Q: The target is thioredoxin, a small redox protein. Where does this antibody Fv sit on it?

Target sequence: MSEDITSVDDQSFNSEVISCKGFVLVDFWAEWCRPCKSLMPYIEQLARDKKGKVKVCKFNVDGETDVPSKYGIQSIPTLIIFQDGKEIARKVGIINDLSSWVNNKIS

Starting Fv: VH: QVELVQSGAEVKKPGESLKISCKGSGYNFTVLTIGWVRQAPGKGLEWMGIIRIRFSFIRYSPSFQGQVTISADKSISTAYLQWSSLKASDTAMYYCATNVGKHYGLFYWGQGTLVTVSS VL: DIALTQPASVSGSPGQSITISCTGTSSLMGDDGTISWYQQHPGKAPKLMIYDVSNRPSGVSNRFSGSKSGNTASLTISGLQAEDEADYYCSSYIKSEMITVFGGGTKLTVL

In silico complex, binder last:
């Protein structure tokens, strides 16, 4: 459920994502982004399936400036996988098999 | 503090093209959502559409979809509203406006561009 | 129906309070929509008076207040002054669609 996904913003990003040991998946989204909303059920399923292995966060880009600028977020959806605070992969746009992509990157 | 400065008044004939501008300053232009609002003489405000500059994402009012083109040039901090073929009914004042942060009210307005279309 | 309905005109005397209503559908007035109010003097650009139903921008007098009950938002102006004479527009921004709808406007006359 949504309780397995942490909402983050410019102020909480460092503590929730960068300072987190292990794998973190961040979903950059907005209310007006229809592909982002279509992806959300799959993000929720991933969060349930990977509980304890991958921390799943969502970042609403509306009204936020620092993190989107720092990571060059120019289109959404954008997914970024962090390991021990370092970006190791990203995927922009439509994701056809989220689970396979994440499994490939965290193995 | 955002400042929006629009291009000057235009007098045109039906069938002519037109591109009017809205230049932003005093804040990072790429984080803005620029909206366009029309006001025909003696009439109320009509929302035409918006562009989220960072994402180049454009949403038109159903009433204006296909009637105008909204665009922006980030390198010169400028948003545009464009017609390929003006009609007399396009005679109006055109405002650009923007919101602040997560608040959706239009906090900053340009001074307006009066467009007159007559033969 | 995607319209916001306002009275065409309202009037009041200096020092009185008046209220301007703005009524719409549940899609415009519910959780997905956010309500704003704008003041416009003749020949001028509109000015934001109230955002997110009841919040005042910096520099807007506390004589202006906003509220919402059911599908009706209200702008209340207390202690009417001559300079309050203007057109007033409500709007709703639909977050999921990135669409704004303006009401038809209300002419306030201060007698």
């Amino acid at each position: 459920m949504s309780e397995d996904i942490t909402s983050v913003d410019d102020q909480s990003f460092n503590s929730e994502v960068i300072s987190c040991k292990g794998f973190v998946l961040v979903d950059f989204w907005a209310e007006w982004c229809r592909p982002c909303k279509s992806l959300m059920p799959y993000i929720e399923q991933l969060a349930r399936d990977k509980k304890g292995k991958v921390k799943v966060c969502k970042f609403n880009v509306d009204g936020e400036t620092d993190v989107p600028s720092k990571y060059g977020i120019q289109s959404i959806p954008t997914l970024i996988i962090f390991q021990d605070g370092k970006e190791i992969a990203r995927k922009v746009g439509i994701i056809n098999d989220l689970s396979s992509w994440v499994n490939n990157k965290i193995s | 503090q955002v400042e929006l400065v629009q291009s000057g008044a235009e007098v045109k004939k039906p069938g002519e093209s037109l591109k009017i501008s809205c230049k932003g300053s005093g804040y990072n232009f790429t984080v803005l959502t620029i909206g366009w609002v029309r006001q025909a003489p003696g009439k109320g405000l009509e929302w035409m559409g918006i562009i989220r500059i960072r994402f180049s994402f454009i949403r038109y009012s159903p009433s204006f979809q296909g009637q105008v083109t909204i665009s922006a040039d980030k390198s010169i901090s400028t948003a545009y509203l464009q017609w390929s073929s003006l009609k007399a009914s396009d005679t109006a004042m055109y405002y650009c406006a923007t919101n602040v942060g997560k608040h959706y009210g239009l906090f900053y307005w340009g001074q307006g561009t009066l467009v007159t279309v007559s033969s | 129906d995607i319209a916001l309905t306002q009275p065409a005109s309202v009037s009041g005397s200096p020092g009185q309070s008046i209220t301007i209503s703005c009524t719409g559908t549940s899609s415009l007035m519910g959780d997905d929509g956010t309500i704003s109010w704008y003041q416009q003097h003749p020949g001028k650009a509109p000015k934001l008076m109230i955002y997110d139903v009841s919040n005042r921008p910096s520099g807007v007098s506390n004589r202006f207040s906003g509220s919402k009950s059911g599908n009706t938002a209200s702008l209340t102006i207390s202690g009417l002054q001559a300079e309050d004479e203007a057109d007033y527009y409500c709007s709703s921004y639909i977050k999921s669609e990135m669409i704004t709808v303006f009401g038809g406007g209300t002419k306030l006359t201060v007698l």

A: The site spans target loop residues D9, E31, W32, V61 to E64 and I73 to I76, plus helix residues K37, T65, P68 and S69. Numbering is sequential along each chain, rather than by an antibody scheme. Structures and outcomes alike are computed, not measured. Each step is compared with the template, the best design so far.

Q: What does heavy-chain F55L with light-chain S96D do?

A: Heavy-chain F55 lies against target W32, V61, I73, Q74 and S75, while light-chain S96 grazes target E31, W32 and K37. The pair underperforms in silico, with no reliable pose. Leucine may cover that broad patch poorly, but either mutation could be responsible.

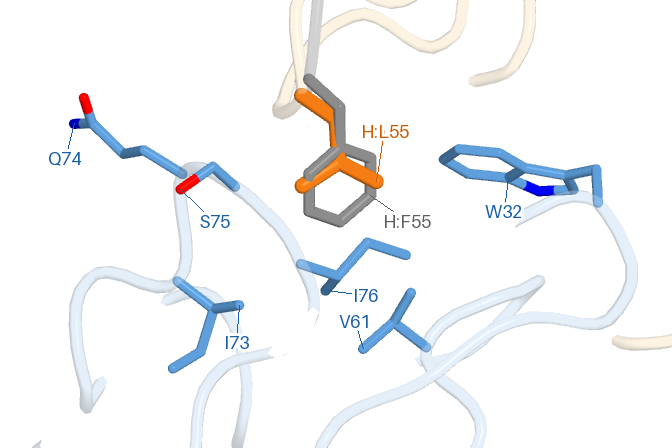
Heavy-chain F55L, old side chain gray and new orange, with target W32, V61 and I73 to I76 in blue. The close-ups each come from a single predicted structure, whose polar contacts are dashed; the description keeps to bonds found in a majority of the models.

Q: And light-chain S96K/E97Q?

A: Beside the lightly engaged S96, light-chain E97 forms a salt bridge with target R34. This variant underperforms in silico, and its placement is uncertain. Removing an acid and adding a base may be unfavorable near target R34 and K37.

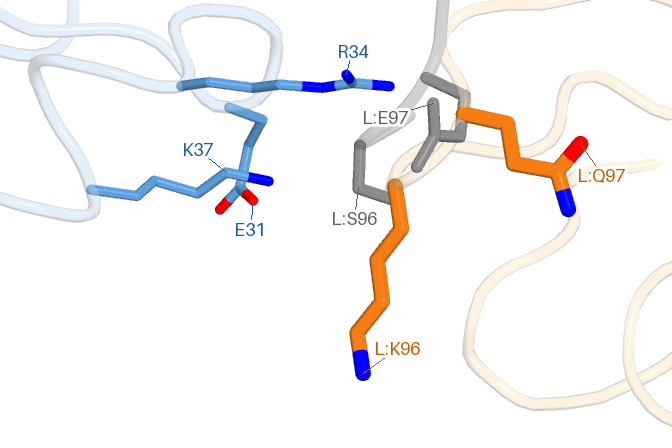
Light-chain S96K/E97Q, overlaid on the template's pose, with target E31, R34 and K37.

Q: What about heavy-chain K102Y?

A: This CDR-H3 lysine rests against target G63 and E64, pairing with the latter's charge. In silico, tyrosine underperforms it. No dependable pose emerges, though a neutral ring cannot replace the salt bridge, which is the likely cost.

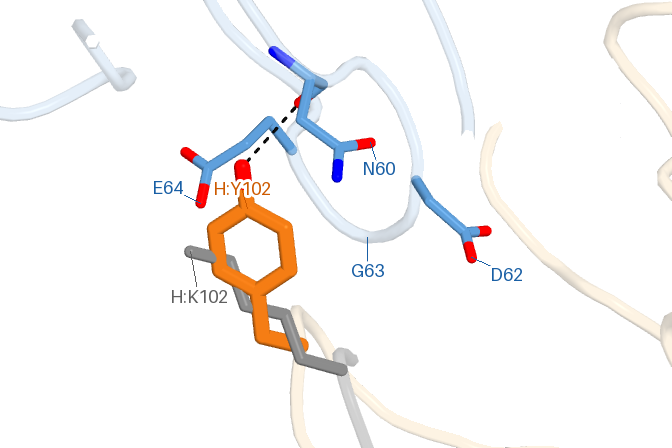
Heavy-chain K102Y with target N60, D62, G63 and E64.

Q: Suppose it comes as heavy-chain G101T/K102Y?

A: Heavy-chain G101 only brushes target G63, next to the lysine's salt bridge. The combination underperforms the template in silico and cannot be placed confidently. Threonine evidently does not make up for replacing the lysine.

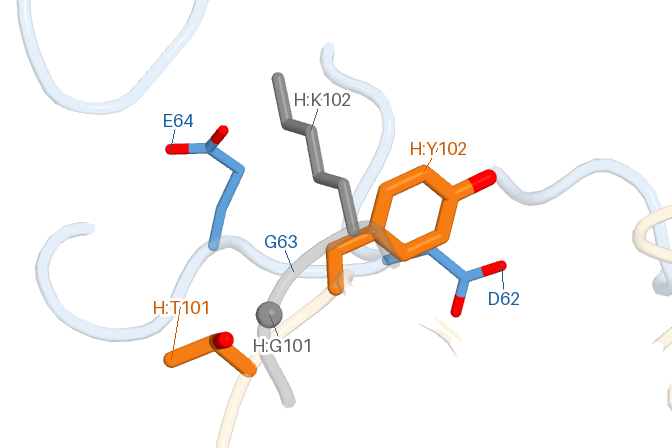
Heavy-chain G101T/K102Y with target D62, G63 and E64.

Q: How does light-chain M98W fare?

A: This CDR-L3 methionine leans on target W32. The mutation underperforms in silico. A bulky, rigid indole may not fit where a flexible chain does, but there is no trustworthy pose to show it.

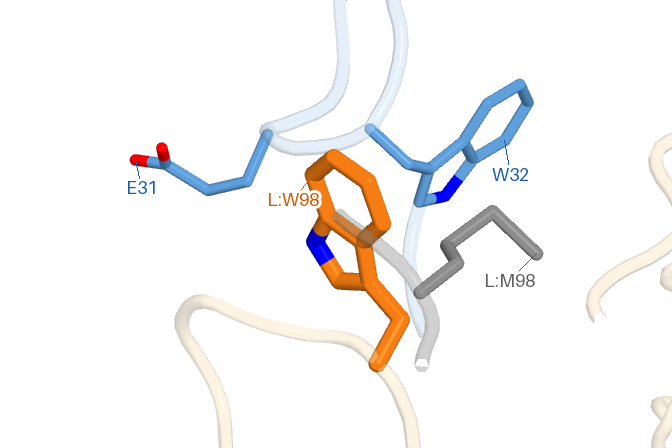
Light-chain M98W beside target E31 and W32.

Q: What happens with heavy-chain R54V/K102N?

A: Heavy-chain R54 lies on target P68 and hydrogen-bonds to target S69; the lysine pairs with target E64. The variant underperforms in silico, so the starting design remains the template. Its contacts are uncertain, but the shorter, neutral side chains plausibly give up both polar links.

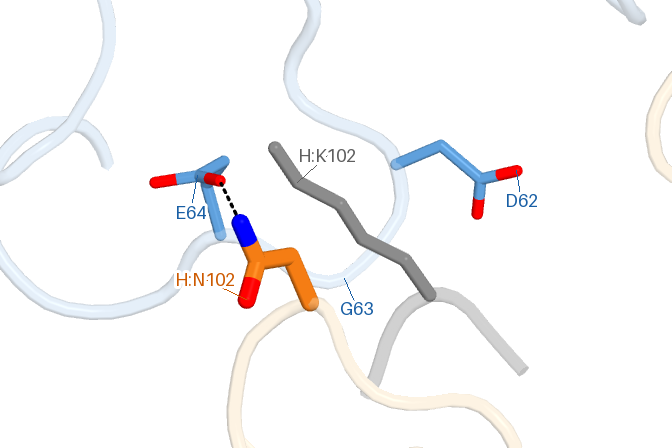
Heavy-chain K102N near target D62, G63 and E64.

Q: And heavy-chain R52K?

A: This CDR-H2 arginine presses against target W32 and forms a salt bridge with target D62. Lysine outperforms it in silico and enters the template. Both contacts persist, and heavy-chain R59 no longer sits close to the like-charged target R34. The smaller cation may allow a shift that eases this repulsion.

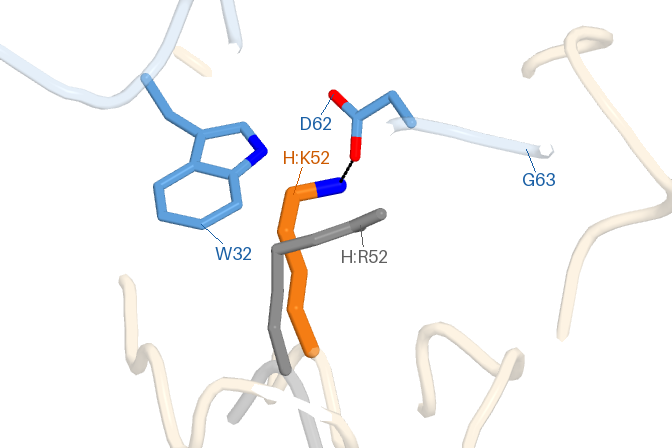
Heavy-chain R52K with target W32, D62 and G63.

Q: What comes of heavy-chain R54D/G101E?

A: The arginine engages target P68 and S69, and the glycine skims target G63. This pair underperforms the new template in silico by a wide margin, without a reliable pose. Two added acids may be repelled by target D62 and E64, besides sacrificing the arginine's contacts.

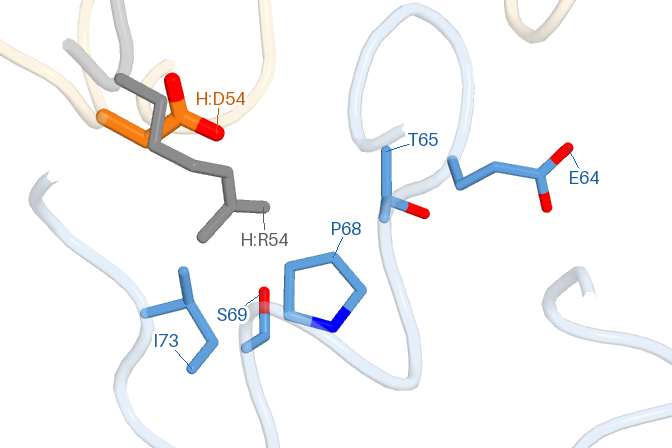
Heavy-chain R54D with target E64, T65, P68 and S69.

Q: How about heavy-chain F55Q/G101H?

A: In this template the phenylalanine covers target W32, V61 and I73 through I76, while the glycine hardly reaches target G63. In silico the variant underperforms badly, and its placement is unresolved. Polar glutamine probably suits this largely hydrophobic patch poorly, though histidine could also crowd the interface.

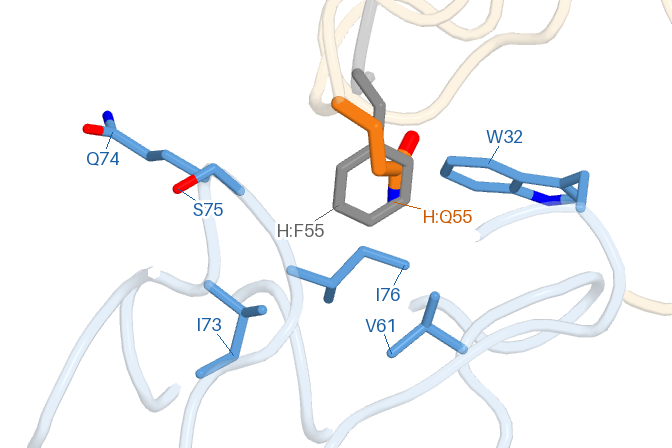
Heavy-chain F55Q with target W32, V61 and I73 to I76.

Q: What does heavy-chain F57Y do?

A: This phenylalanine sits against target W32. Tyrosine performs about level with it in silico and is not carried forward. The new ring keeps that contact, although heavy-chain F55 loses its packing with target I73. The hydroxyl appears tolerated without adding anything.

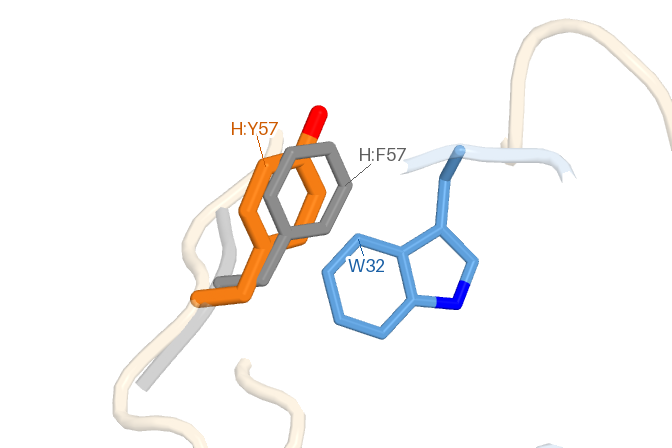
Heavy-chain F57Y beside target W32.

Q: And heavy-chain V31Y/F55Y?

A: The CDR-H1 valine touches target T65, and the phenylalanine spans the patch around target W32 and V61. Together the mutations outperform the template in silico, and both are kept. Heavy-chain Y31 retains target T65 and adds a hydrogen bond to target S69. Heavy-chain Y55 holds target W32, V61, I73 and Q74 but gives up S75 and I76. The added bond may help, but neither mutation is tested alone.

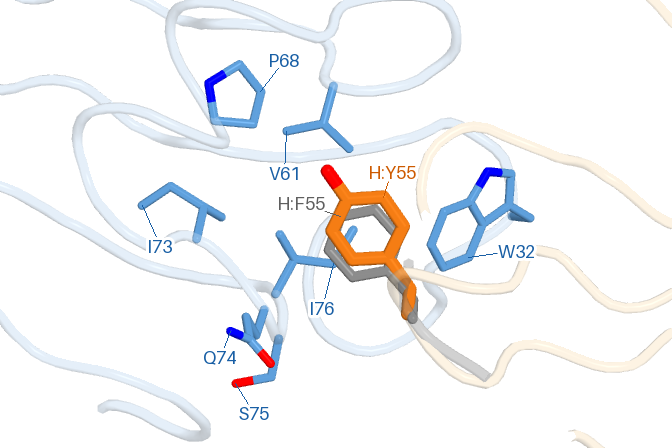
Heavy-chain F55Y with target W32, V61, P68 and I73 to I76.

Q: What about heavy-chain Y31G with light-chain M98A?

A: That tyrosine contacts target T65 and S69, and the methionine meets target W32. The pair strongly outperforms in silico and becomes the template. Heavy-chain G31 makes no stable contact, while light-chain A98 still touches target W32. Elsewhere, heavy-chain Y104 gains a hydrogen bond to target D62, and light-chain D32 comes near the like-charged target E31. Trimming bulk may let the loops settle better despite that repulsion, though the credit cannot be divided.

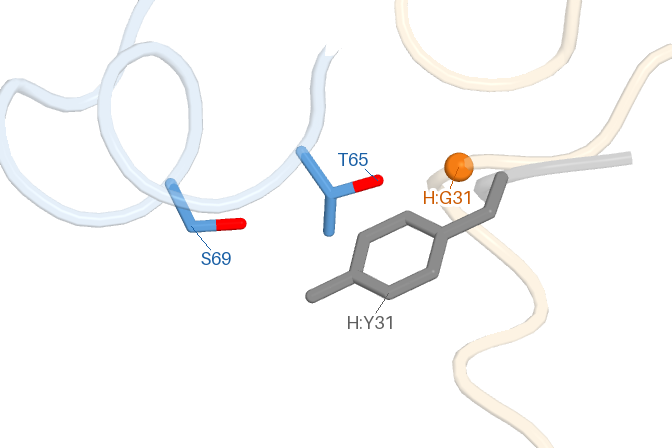
Heavy-chain Y31G with target T65 and S69.

Q: How does heavy-chain R54M/N99T fare?

A: The arginine still engages target P68 and S69, whereas the asparagine has no consistent target contact. This step underperforms in silico. Methionine lies against target T65 and P68 without the hydrogen bond, and threonine finds no lasting partner. Losing that bond may outweigh the accompanying separation of light-chain D32 from target E31, although threonine could also affect CDR-H3's shape.

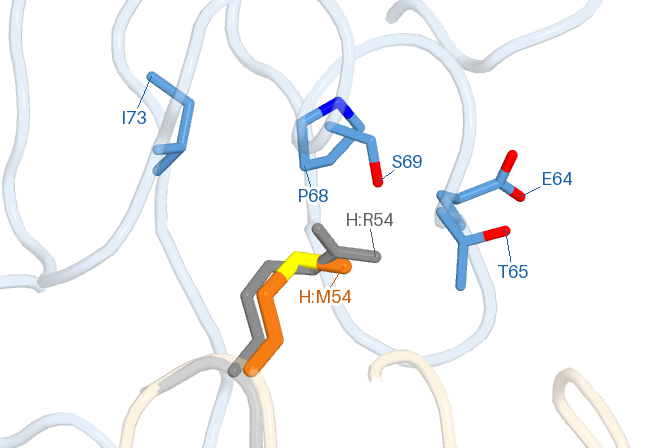
Heavy-chain R54M with target T65, P68 and S69.

Q: And heavy-chain R54T/G101L?

A: These replace the same arginine and the glycine that brushes target G63. The result underperforms heavily in silico. Threonine only grazes target I73 and Q74, leucine presses on target G63 and T65, and heavy-chain K102 stops packing against target E64. Threonine is probably too short to stand in for arginine, and leucine may displace the neighboring lysine.

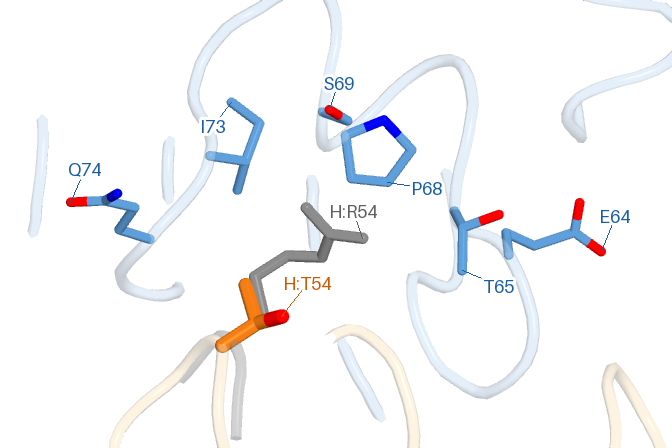
Heavy-chain R54T with target P68, S69, I73 and Q74.

Q: What happens with heavy-chain F57L?

A: The ring's partner is target W32. In silico, leucine underperforms it by a large margin, despite touching both target W32 and C33. The contacts alone do not explain this. Since tyrosine is tolerated here, a flat aromatic face is probably what matters.

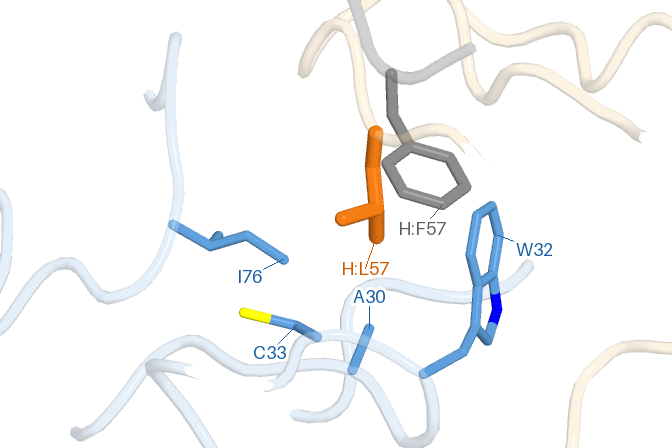
Heavy-chain F57L with target A30, W32, C33 and I76.

Q: Where does that leave the template?

A: The best design overall carries heavy-chain V31G/R52K/F55Y and light-chain M98A. It far outperforms the start in silico, with a confidently predicted interface.

Its sequence: VH: QVELVQSGAEVKKPGESLKISCKGSGYNFTGLTIGWVRQAPGKGLEWMGIIKIRYSFIRYSPSFQGQVTISADKSISTAYLQWSSLKASDTAMYYCATNVGKHYGLFYWGQGTLVTVSS VL: DIALTQPASVSGSPGQSITISCTGTSSLMGDDGTISWYQQHPGKAPKLMIYDVSNRPSGVSNRFSGSKSGNTASLTISGLQAEDEADYYCSSYIKSEAITVFGGGTKLTVL

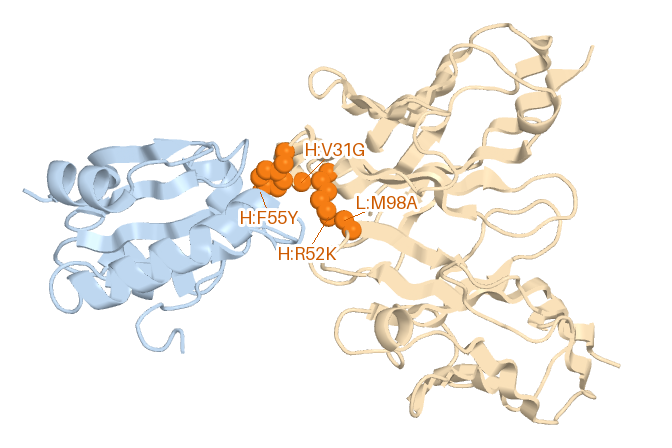
The whole final complex, target pale blue and binder pale orange, with side chains that differ from the start as orange spheres.

Q: What does this target want from a binder?

A: The predictions favor aromatic rings around target W32: phenylalanine or tyrosine at heavy-chain 57, and a ring at heavy-chain 55 that also reaches target V61, I73 and Q74. For the acidic loop, they favor heavy-chain K52 and K102 pairing with target D62 and E64 respectively, supported by the hydrogen bond from heavy-chain Y104. Heavy-chain R54 supplies reach and a hydrogen-bond donor at target P68 and S69. Every variant replacing it underperforms, though each carries a second mutation.

Small residues at heavy-chain 31 and light-chain 98 are favored as a pair. The predictions argue against removing the aromatic rings, neutralizing heavy-chain K102 or placing tryptophan at light-chain 98. More tentatively, since these changes never appear alone, they also discourage enlarging heavy-chain G101 or adding acids that face the target's acidic loop.